Changes to an antibody Fv modelled against the HTH-type transcriptional regulator Xre from Sporomusaceae

Target sequence: MYIDYNAIGQRIKKIRKQKYFTQEKLAENLEVSTVYISQVENGKTKLSLEMLIRIASLLDTDPGYFITGVSYTTKDYLKSDIAQFLKDFPPEQRQLIIDIAKLITKYK

Starting Fv, with heavy (HC) and light (LC) chains each numbered sequentially: VH: EVQLVESGGGLVQPGGSLRLSCAASGFTFSESSMHWVRQAPGKGLEWVAGINLEGGATYYADSVKGRFTISADTSKNTAYLQMNSLRAEDTAVYYCARLASDDGLYFDYWGQGTLVTVSS VL: DIQMTQSPSSLSASVGDRVTITCRASQDRGRLLAWYQQKPGKAPKLLISWASSLQSGVPSRFSGSGSGTDFTLTISSLQPEDFATYYCQQHYDLPLTFGQGTKVEIK

Backbone model:
């Protein structure tokens, strides 16, 4: 099992653009360079879990979406999407997802 | 060729309502971000509202929040601005504009505008 | 909200003159500044983005410079078709804000 940083980066870019954040504004709020943001979005830098949570907070987006491509927000049909998504994973991968969610809940 | 054609402007009394339309062609509308920018007679430009058609998120200037609603119909390649509770200070030419596809928040194409006059 | 202040509000110039218009942002905008040209009765037309990037089809006599809070639009040799009003716009974040405009008139 390995992390697809290219997929995560593309999801961050998609949400950032949808929320009308420039790379410059995101970099400013994170106190990093625009080069770093570009590298994260293109999957060329392995961002930390802490950085992922900070990005999700700034973009007001569920960090689980960046990891899995599925939003866990309050939309009714998302509950069905989450269940369907998890059914396709082996049990140990499902447990990894749960463990990541537990870690996310420890950070503000 | 990119074209944006506004319609729906006119004369309306204070407190009234009007819906503007922006018919788009020459690009993939469903992947775009469409905005309204207004210009009061003899005055400068003021951003009003935007809609990102990938995801449907909407954003408004404080001066119109709660009164105006931006929307779009991708099957018709058309963006709309529903304007309610109109005030005299809303009198302006309303332009629809397309946000550039790079990472900046600037407008690469503009329509010719439609005039909205709010007067008793 | 970011205030954009243009200077001068208007100017008179002759064909062939070098014209300089400045734009000051109330806060650092990096290089995220656009310039538009607007002729009477017409929609604005994009000239420059990212402070200095000339849009396709815009004559090379137009140039932009600056970063941070201070930006400049220069017309190196004014032509008859350049008499218009020019607007700067910060494109860093919402709300998008414009300068009040600079009217360039024939002397």
């Amino acid at each position: 099992m390995y992390i697809d940083y290219n997929a995560i980066g593309q999801r961050i870019k998609k949400i950032r653009k949808q929320k009308y954040f420039t790379q410059e504004k995101l970099a400013e709020n994170l106190e990093v360079s625009t080069v770093y943001i570009s590298q994260v979005e293109n999957g060329k830098t392995k961002l930390s879990l802490e950085m992922l949570i900070r990005i999700a907070s700034l973009l007001d987006t569920d960090p689980g979406y960046f990891i899995t491509g599925v939003s866990y927000t309050t939309k009714d049909y998302l509950k069905s999407d989450i269940a369907q998504f998890l059914k396709d994973f082996p049990p140990e991968q499902r447990q990894l997802i749960i463990d990541i969610a537990k870690l996310i809940t420890k950070y503000k | 060729e990119v074209q944006l054609v506004e319609s729906g402007g006119g004369l309306v009394q204070p407190g009234g309502s009007l819906r503007l339309s922006c018919a788009a062609s020459g690009f993939t509308f469903s992947e775009s971000s469409m905005h309204w920018v207004r210009q009061a007679p003899g005055k400068g430009l003021e951003w009003v509202a935007g809609i990102n058609l990938e995801g449907g998120a909407t954003y408004y200037a404080d001066s119109v929040k709660g009164r105006f609603t931006i929307s779009a119909d991708t099957s018709k390649n058309t963006a709309y601005l529903q304007m309610n509770s109109l005030r005299a200070e809303d009198t302006a030419v309303y332009y629809c504009a397309r946000l550039a596809s790079d990472d900046g928040l600037y407008f690469d194409y503009w329509g010719q505008g439609t005039l909205v006059t709010v007067s008793s | 909200d970011i205030q954009m202040t243009q200077s001068p509000s208007s100017l008179s110039a002759s064909v062939g003159d070098r014209v300089t218009i400045t734009c000051r942002a109330s806060q650092d905008r990096g290089r995220l500044l656009a310039w538009y040209q607007q002729k009477p009765g017409k929609a604005p037309k994009l000239l420059i983005s990212w402070a200095s990037s000339l849009q396709s089809g815009v004559p090379s006599r137009f140039s932009g410079s600056g970063s941070g809070t201070d930006f400049t639009l220069t017309i190196s040799s004014l032509q008859p078709e350049d008499f218009a009003t020019y607007y700067c716009q910060q494109h860093y974040d919402l709300p998008l804000t414009f300068g009040q405009g600079t009217k360039v008139e024939i002397k």

All structures and outcomes here are computed predictions, and none comes from an experiment.

Round 1. With LC G30→Y in CDR-L1 and LC Y92→L in CDR-L3, the modelled interface improves on the starting design. The glycine has no stable contact, whereas the new tyrosine lies against target E24, as LC W50 now does too. Leucine at LC 92 gives up a hydrogen bond to target E28 but keeps the backbone bond to T22 and the packing on E24 and K25. Added cover over E24 may outweigh the lost bond. Both changes enter the template, the design on which further changes are made.

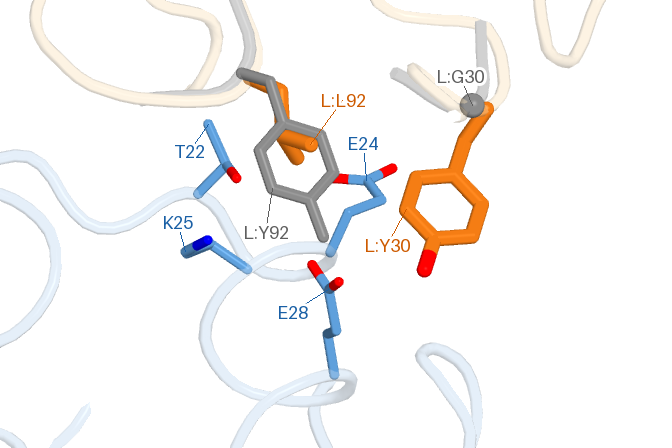
LC Y92→L and G30→Y beside target T22, E24, K25 and E28, with old side chains gray, new ones orange and target residues blue. Here and below, any dashes link polar atoms that lie close in one sampled model; only those that persist from model to model count as bonds in the text.

Round 2. HC S101→P and HC D103→G, both in CDR-H3, make the modelled interface deteriorate sharply. In the template, the HC S101 backbone hydrogen-bonds to target K17, while HC D103 forms a salt bridge with target R16 and bonds to the Q23 backbone. The variant cannot be placed reliably, so its contacts are unknown. Glycine removes the charge and proline restricts the backbone, and either could unsettle the loop.

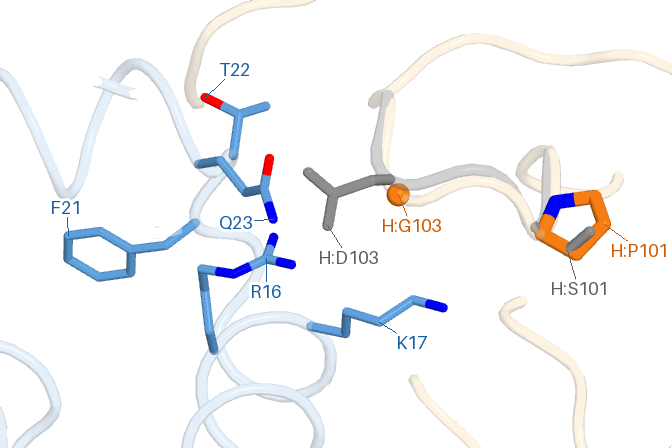
HC D103→G and S101→P near target R16, K17 and Q23.

Round 3. HC S33→E in CDR-H1 is paired with HC L105→P in CDR-H3, and the modelled interface deteriorates severely. Both original residues touch Y20, a loop residue of the target: the serine hydrogen-bonds to it, and the leucine lies against it and T22. No dependable pose emerges. A longer, charged side chain may crowd the tyrosine, and proline may distort CDR-H3.

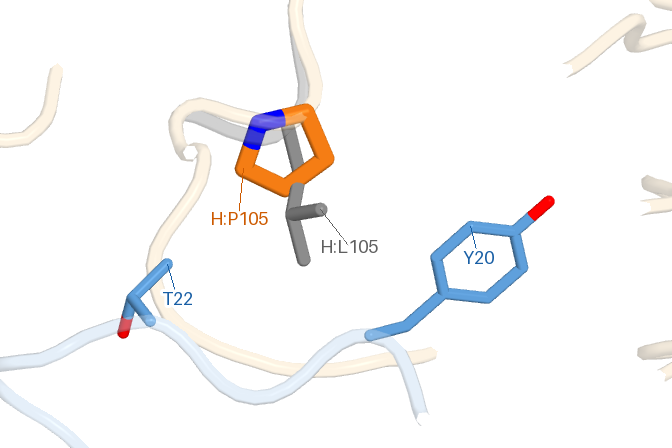
HC L105→P, overlaid on the template's pose, with target Y20 and T22.

Round 4. Combining HC S33→E with HC Y59→W in CDR-H2 causes a large deterioration of the modelled interface. HC Y59 normally rests against target K19 and Y20, so both changes add bulk around the same target ring. The variant's position is too uncertain to read contacts from. The glutamate, shared with round 3, is a plausible cause, although the tryptophan may contribute.

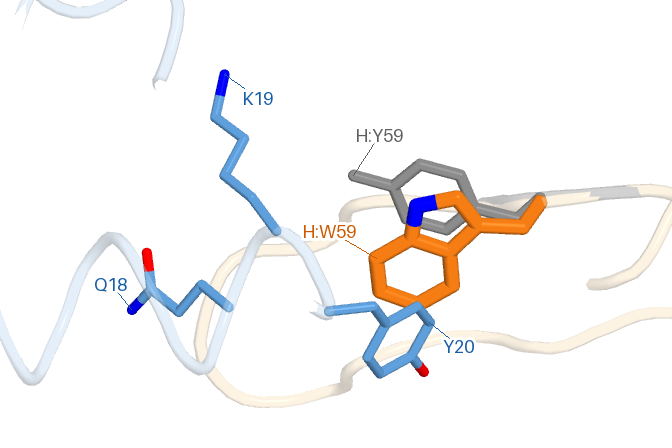
HC Y59→W, overlaid on the template's pose, with target Q18, K19 and Y20.

Round 5. After HC N52→I in CDR-H2 and LC Y30→N, the modelled interface deteriorates. Isoleucine still touches target Q18 and Y20, but the asparagine's hydrogen bonds to the K17 and Q18 backbone disappear, along with its own backbone bond to Y20. HC I51 and HC E54 also lose backbone bonds, while HC Y59 gains a bond to the target Q18 backbone. LC N30 only grazes target E24. Weaker polar pairing and thinner packing probably both count.

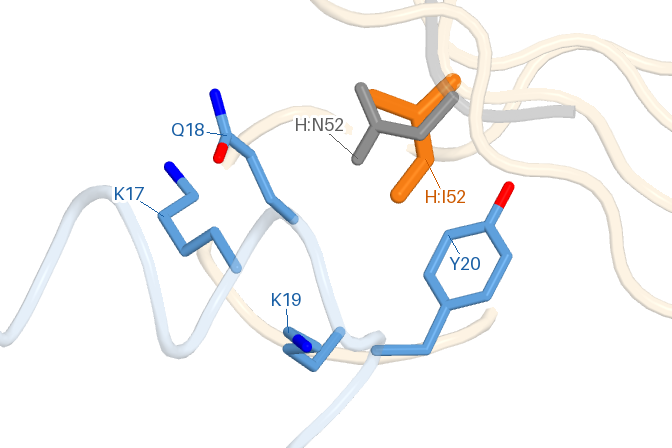
HC N52→I beside target K17, Q18, K19 and Y20.

Round 6. The modelled interface deteriorates greatly with HC S33→M and HC L105→S, and no trustworthy pose remains. Methionine cannot reproduce the serine's hydrogen bond to target Y20, and serine offers little of the nonpolar surface that the leucine presents to Y20 and T22. Since methionine is neutral, size may matter at HC 33 as well as charge.

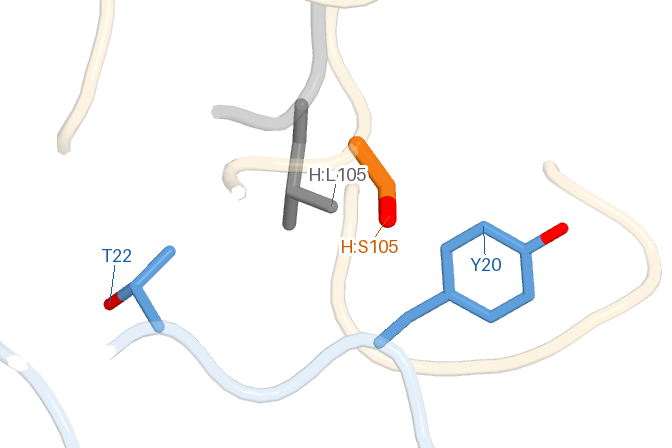
HC L105→S with target Y20 and T22.

Round 7. HC H35→V in CDR-H1 and HC L99→V in CDR-H3 bring a steep deterioration in the modelled interface. Both template residues press against target Y20, and the histidine also hydrogen-bonds to it. The prediction does not settle on a pose. The shorter valines would be expected to leave space around the ring and deprive it of a polar partner.

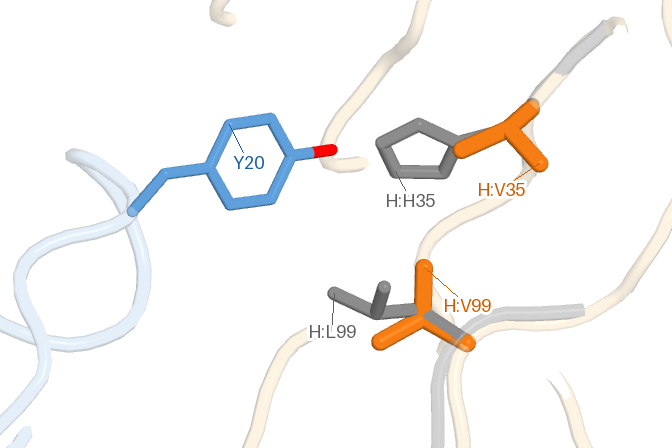
HC H35→V and L99→V, overlaid on the template's pose, with target Y20.

Round 8. When HC H35→T accompanies HC D103→G, the modelled interface deteriorates markedly, with no reliable placement. Threonine can form hydrogen bonds but may be too short to reach target Y20 as histidine does. Glycine rules out the salt bridge to target R16. Removing an acid from near target E24 should ease repulsion, but evidently does not compensate.

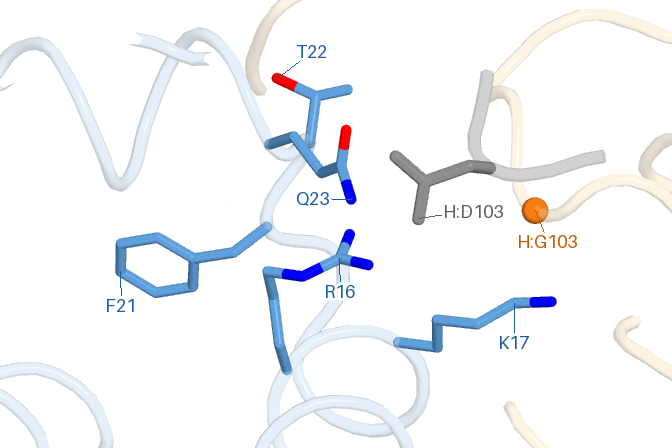
HC D103→G, overlaid on the template's pose, with target R16, K17 and Q23.

Round 9. HC A57→V in CDR-H2 and LC L92→V leave the modelled interface essentially unchanged. Like alanine, valine at HC 57 only brushes target Q18. LC V92 keeps the backbone bond to target T22 but no longer lies against E24 and K25, and LC W50 also leaves E24. New hydrogen bonds, from LC Y30 to target E28 and from HC Y59 to the target K19 backbone, may offset these losses. Neither change is retained.

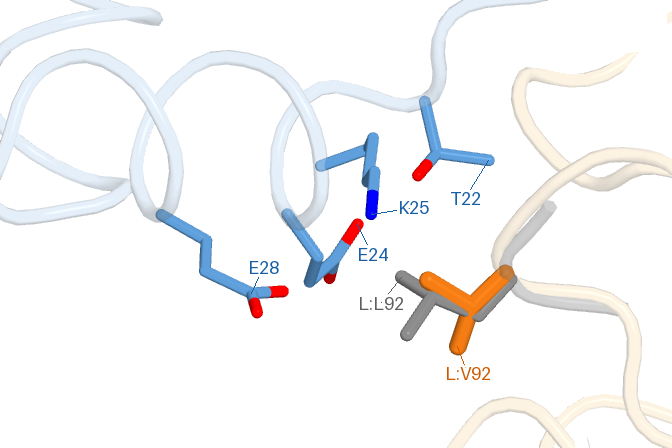
LC L92→V near target T22, E24, K25 and E28.

Round 10. Making HC L99→I and HC D103→E causes the modelled interface to deteriorate heavily. The variant has no credible pose, although both changes preserve chemical class. Isoleucine branches closer to the backbone than the leucine lying against target Y20, and glutamate extends further than the aspartate paired with target R16. Exact shape or reach therefore seems to matter at one or both positions.

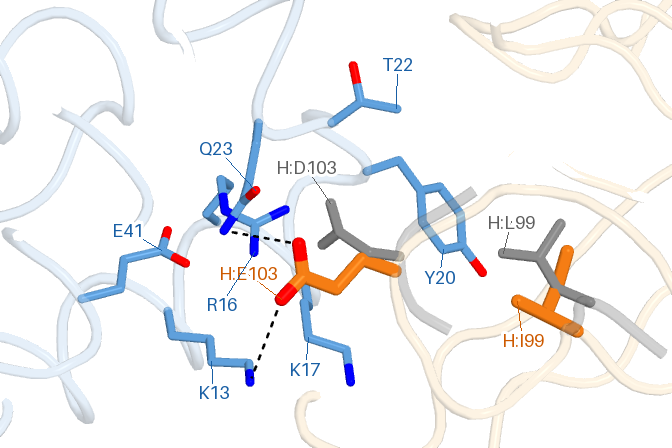
HC D103→E and L99→I near target R16, K17, Y20 and Q23.

Round 11. With HC A57→L and LC L32→R in CDR-L1, the modelled interface improves. HC L57 reaches target Q18 and K19, where alanine hardly makes contact. LC R32 preserves the packing on target T22 and E24 and adds a salt bridge to E24, a natural match for this acidic helix surface. LC Y30 also bonds to target E28, and HC D103 settles against target K17. These gains apparently outweigh the loss of the HC N52 bond to the K17 backbone, the HC E54 bond to Q18 and the LC W50 contact with E24. Both changes join the template.

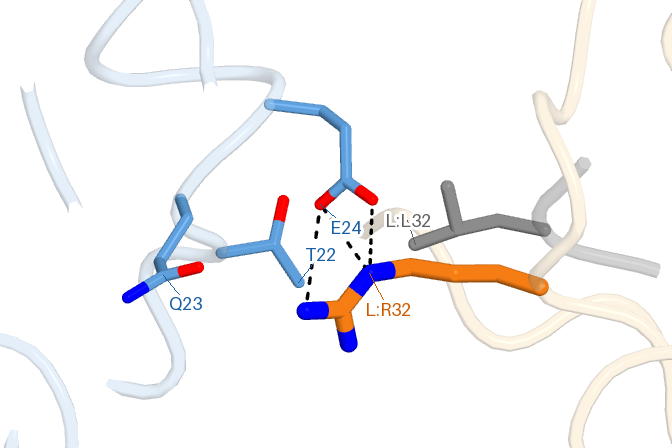
LC L32→R beside target T22, Q23 and E24.

Round 12. HC G55→S in CDR-H2 and LC Y30→R produce a large deterioration of the modelled interface. The serine makes fuller contact with target Q18 than glycine does, but HC L57 loses its own contact there. LC R30 merely skims target E24 and T34, forfeiting the tyrosine's packing on E24 and E28 and its hydrogen bond to E28. A positive charge near acidic residues seems to offer little unless it is positioned to pair with them.

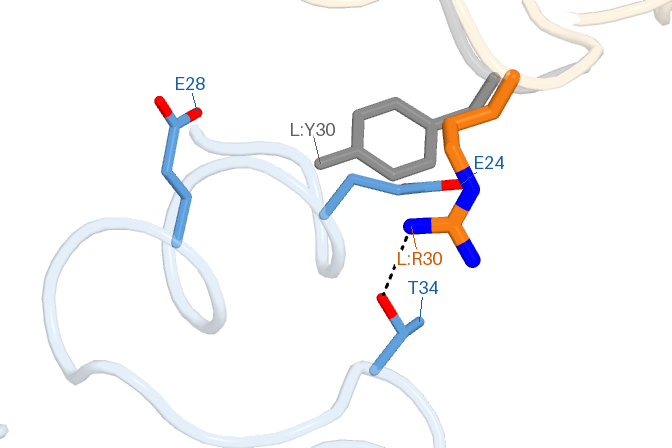
LC Y30→R with target E24, E28 and T34.

Round 13. The modelled interface deteriorates substantially on introducing HC S33→Y and LC D93→M in CDR-L3. The tyrosine spreads across target K17, Q18 and Y20 but lacks the serine's hydrogen bond to Y20. HC I51 and HC N52 lose their hold on Y20, while HC N52 and HC Y59 form bonds to the Q18 backbone, suggesting that the bulky ring shifts the fit. Methionine still touches target K25 but cannot keep the aspartate's salt bridge to it.

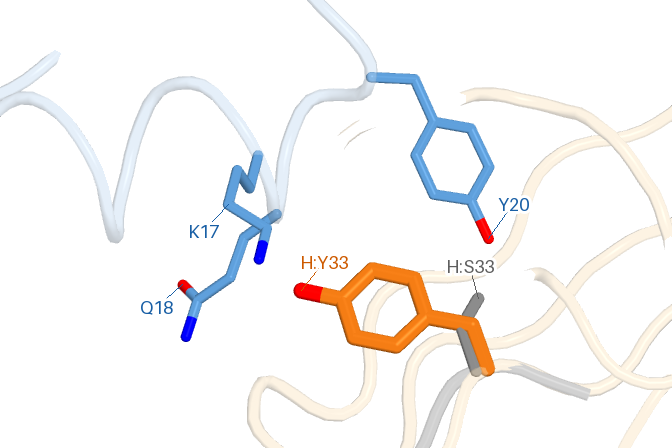
HC S33→Y beside target K17, Q18 and Y20.

Round 14. Following HC Y59→D and LC D93→T, the modelled interface deteriorates. The aspartate makes no lasting contact, leaving behind the tyrosine's packing on target K19 and Y20. Threonine stays against target K25 without a salt bridge. HC L57 moves from target Q18 to Y20, and LC L92 from target K25 to T22. As in round 13, the lost charge pair may contribute, here alongside reduced cover for Y20.

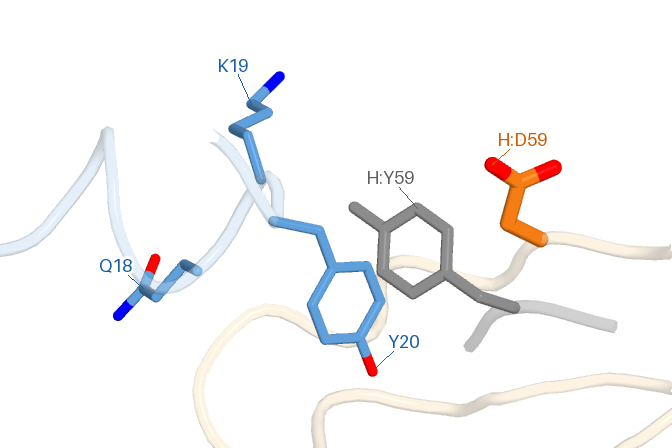
HC Y59→D near target Q18, K19 and Y20.

Round 15. HC L57→N and HC Y59→V are made together, and the modelled interface improves. Asparagine remains against target Q18 and valine against Y20, but neither touches K19, and HC L105 also loses contact with Y20. The contacts do not explain the gain. They do suggest that packing on K19 is dispensable and that HC 59 needs no aromatic ring to meet Y20. The template takes both changes.

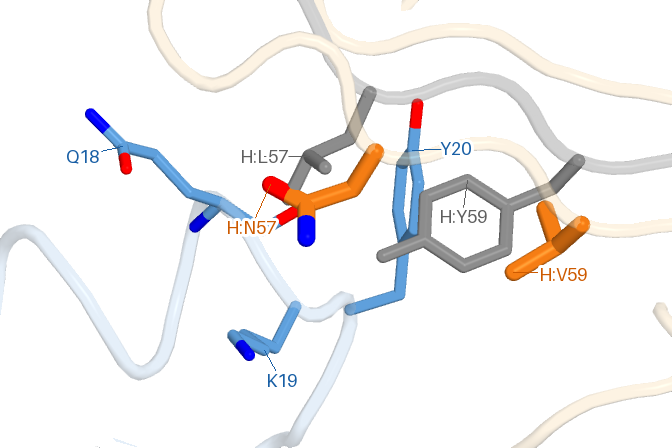
HC L57→N and Y59→V with target Q18, K19 and Y20.

Round 16. With HC S33→N and LC Y30→L, the modelled interface deteriorates considerably. Asparagine keeps both the hydrogen bond and the packing with target Y20. Leucine still meets target E24 but has no hydroxyl to bond to E28. HC D103 is also no longer close to the like charge of target E41, which should help. The lost E28 bond or a tighter squeeze at HC 33 may be involved, but the contacts hardly account for so large a decline.

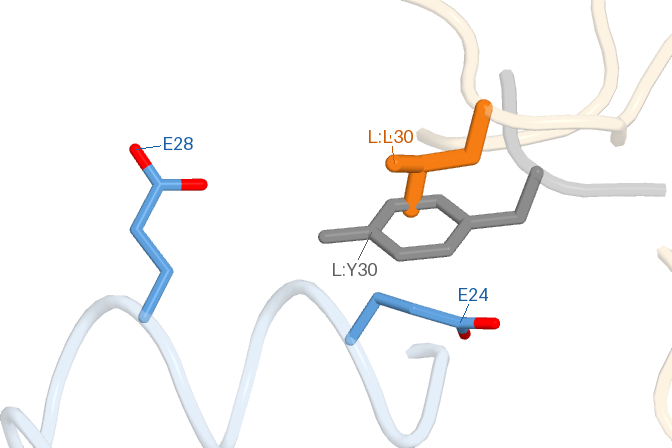
LC Y30→L beside target E24 and E28.

Round 17. HC G55→Y and HC L105→I lead the modelled interface to deteriorate. The tyrosine adds packing on target K14 and Q18, and isoleucine touches target Y20 instead of T22. Meanwhile, HC S33 loses its hydrogen bond and packing with Y20, and HC I51 loses its backbone bond to that residue. Extra contact at the edge apparently fails to repay disruption at the center.

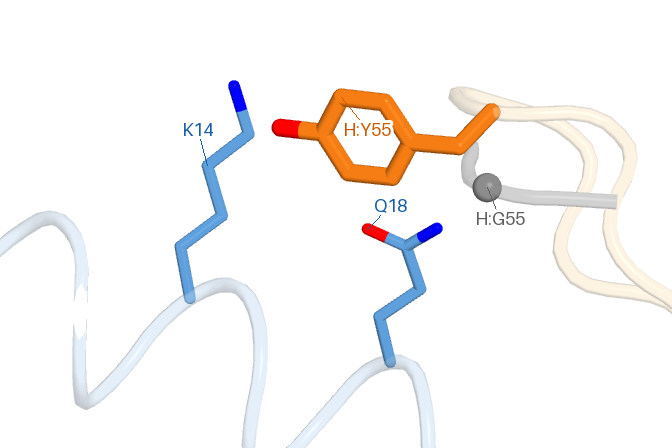
HC G55→Y with target K14 and Q18.

The best design is the template from round 15, which carries HC A57→N and Y59→V and LC G30→Y, L32→R and Y92→L. Its modelled interface is greatly improved over the start and is predicted with confidence.

Final Fv: VH: EVQLVESGGGLVQPGGSLRLSCAASGFTFSESSMHWVRQAPGKGLEWVAGINLEGGNTVYADSVKGRFTISADTSKNTAYLQMNSLRAEDTAVYYCARLASDDGLYFDYWGQGTLVTVSS VL: DIQMTQSPSSLSASVGDRVTITCRASQDRYRRLAWYQQKPGKAPKLLISWASSLQSGVPSRFSGSGSGTDFTLTISSLQPEDFATYYCQQHLDLPLTFGQGTKVEIK

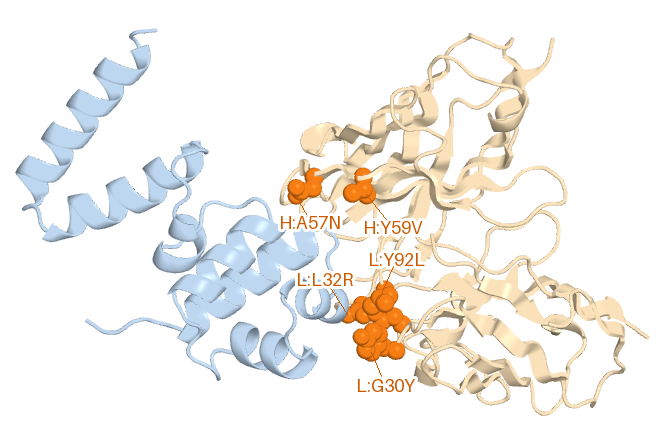
The whole final complex, with the target pale blue, the binder pale orange and side chains that differ from the start shown as orange spheres.

Because changes come in pairs, preferences at single positions are inferences. The predictions chiefly favor a close-fitting pocket for target Y20. Small, polar HC S33 and the longer HC H35 hydrogen-bond to it, as does the backbone at HC I51 and N52, while HC V59, HC L99 and LC L94 supply nonpolar walls. Nearby, they favor asparagines at HC 52 and 57 against target Q18, leucine at HC 105 against T22, and aspartate at HC 103 paired with R16.

Along the target helix carrying E24, K25 and E28, the predictions favor packing combined with well-placed polar groups. LC Y30 covers E24 and bonds to E28, LC R32 pairs with E24, and LC D93 pairs with K25. LC 92 bonds to target T22 through its backbone and accepts leucine or valine.

The changes to avoid, on these predictions, are larger side chains at HC 33 or 55, shorter ones at HC 35, aspartate at HC 59, loss of the acid at LC 93, and replacement of HC N52 or LC Y30. Even conservative substitutions at HC 99, 103 and 105 appear only in designs whose modelled interface deteriorates.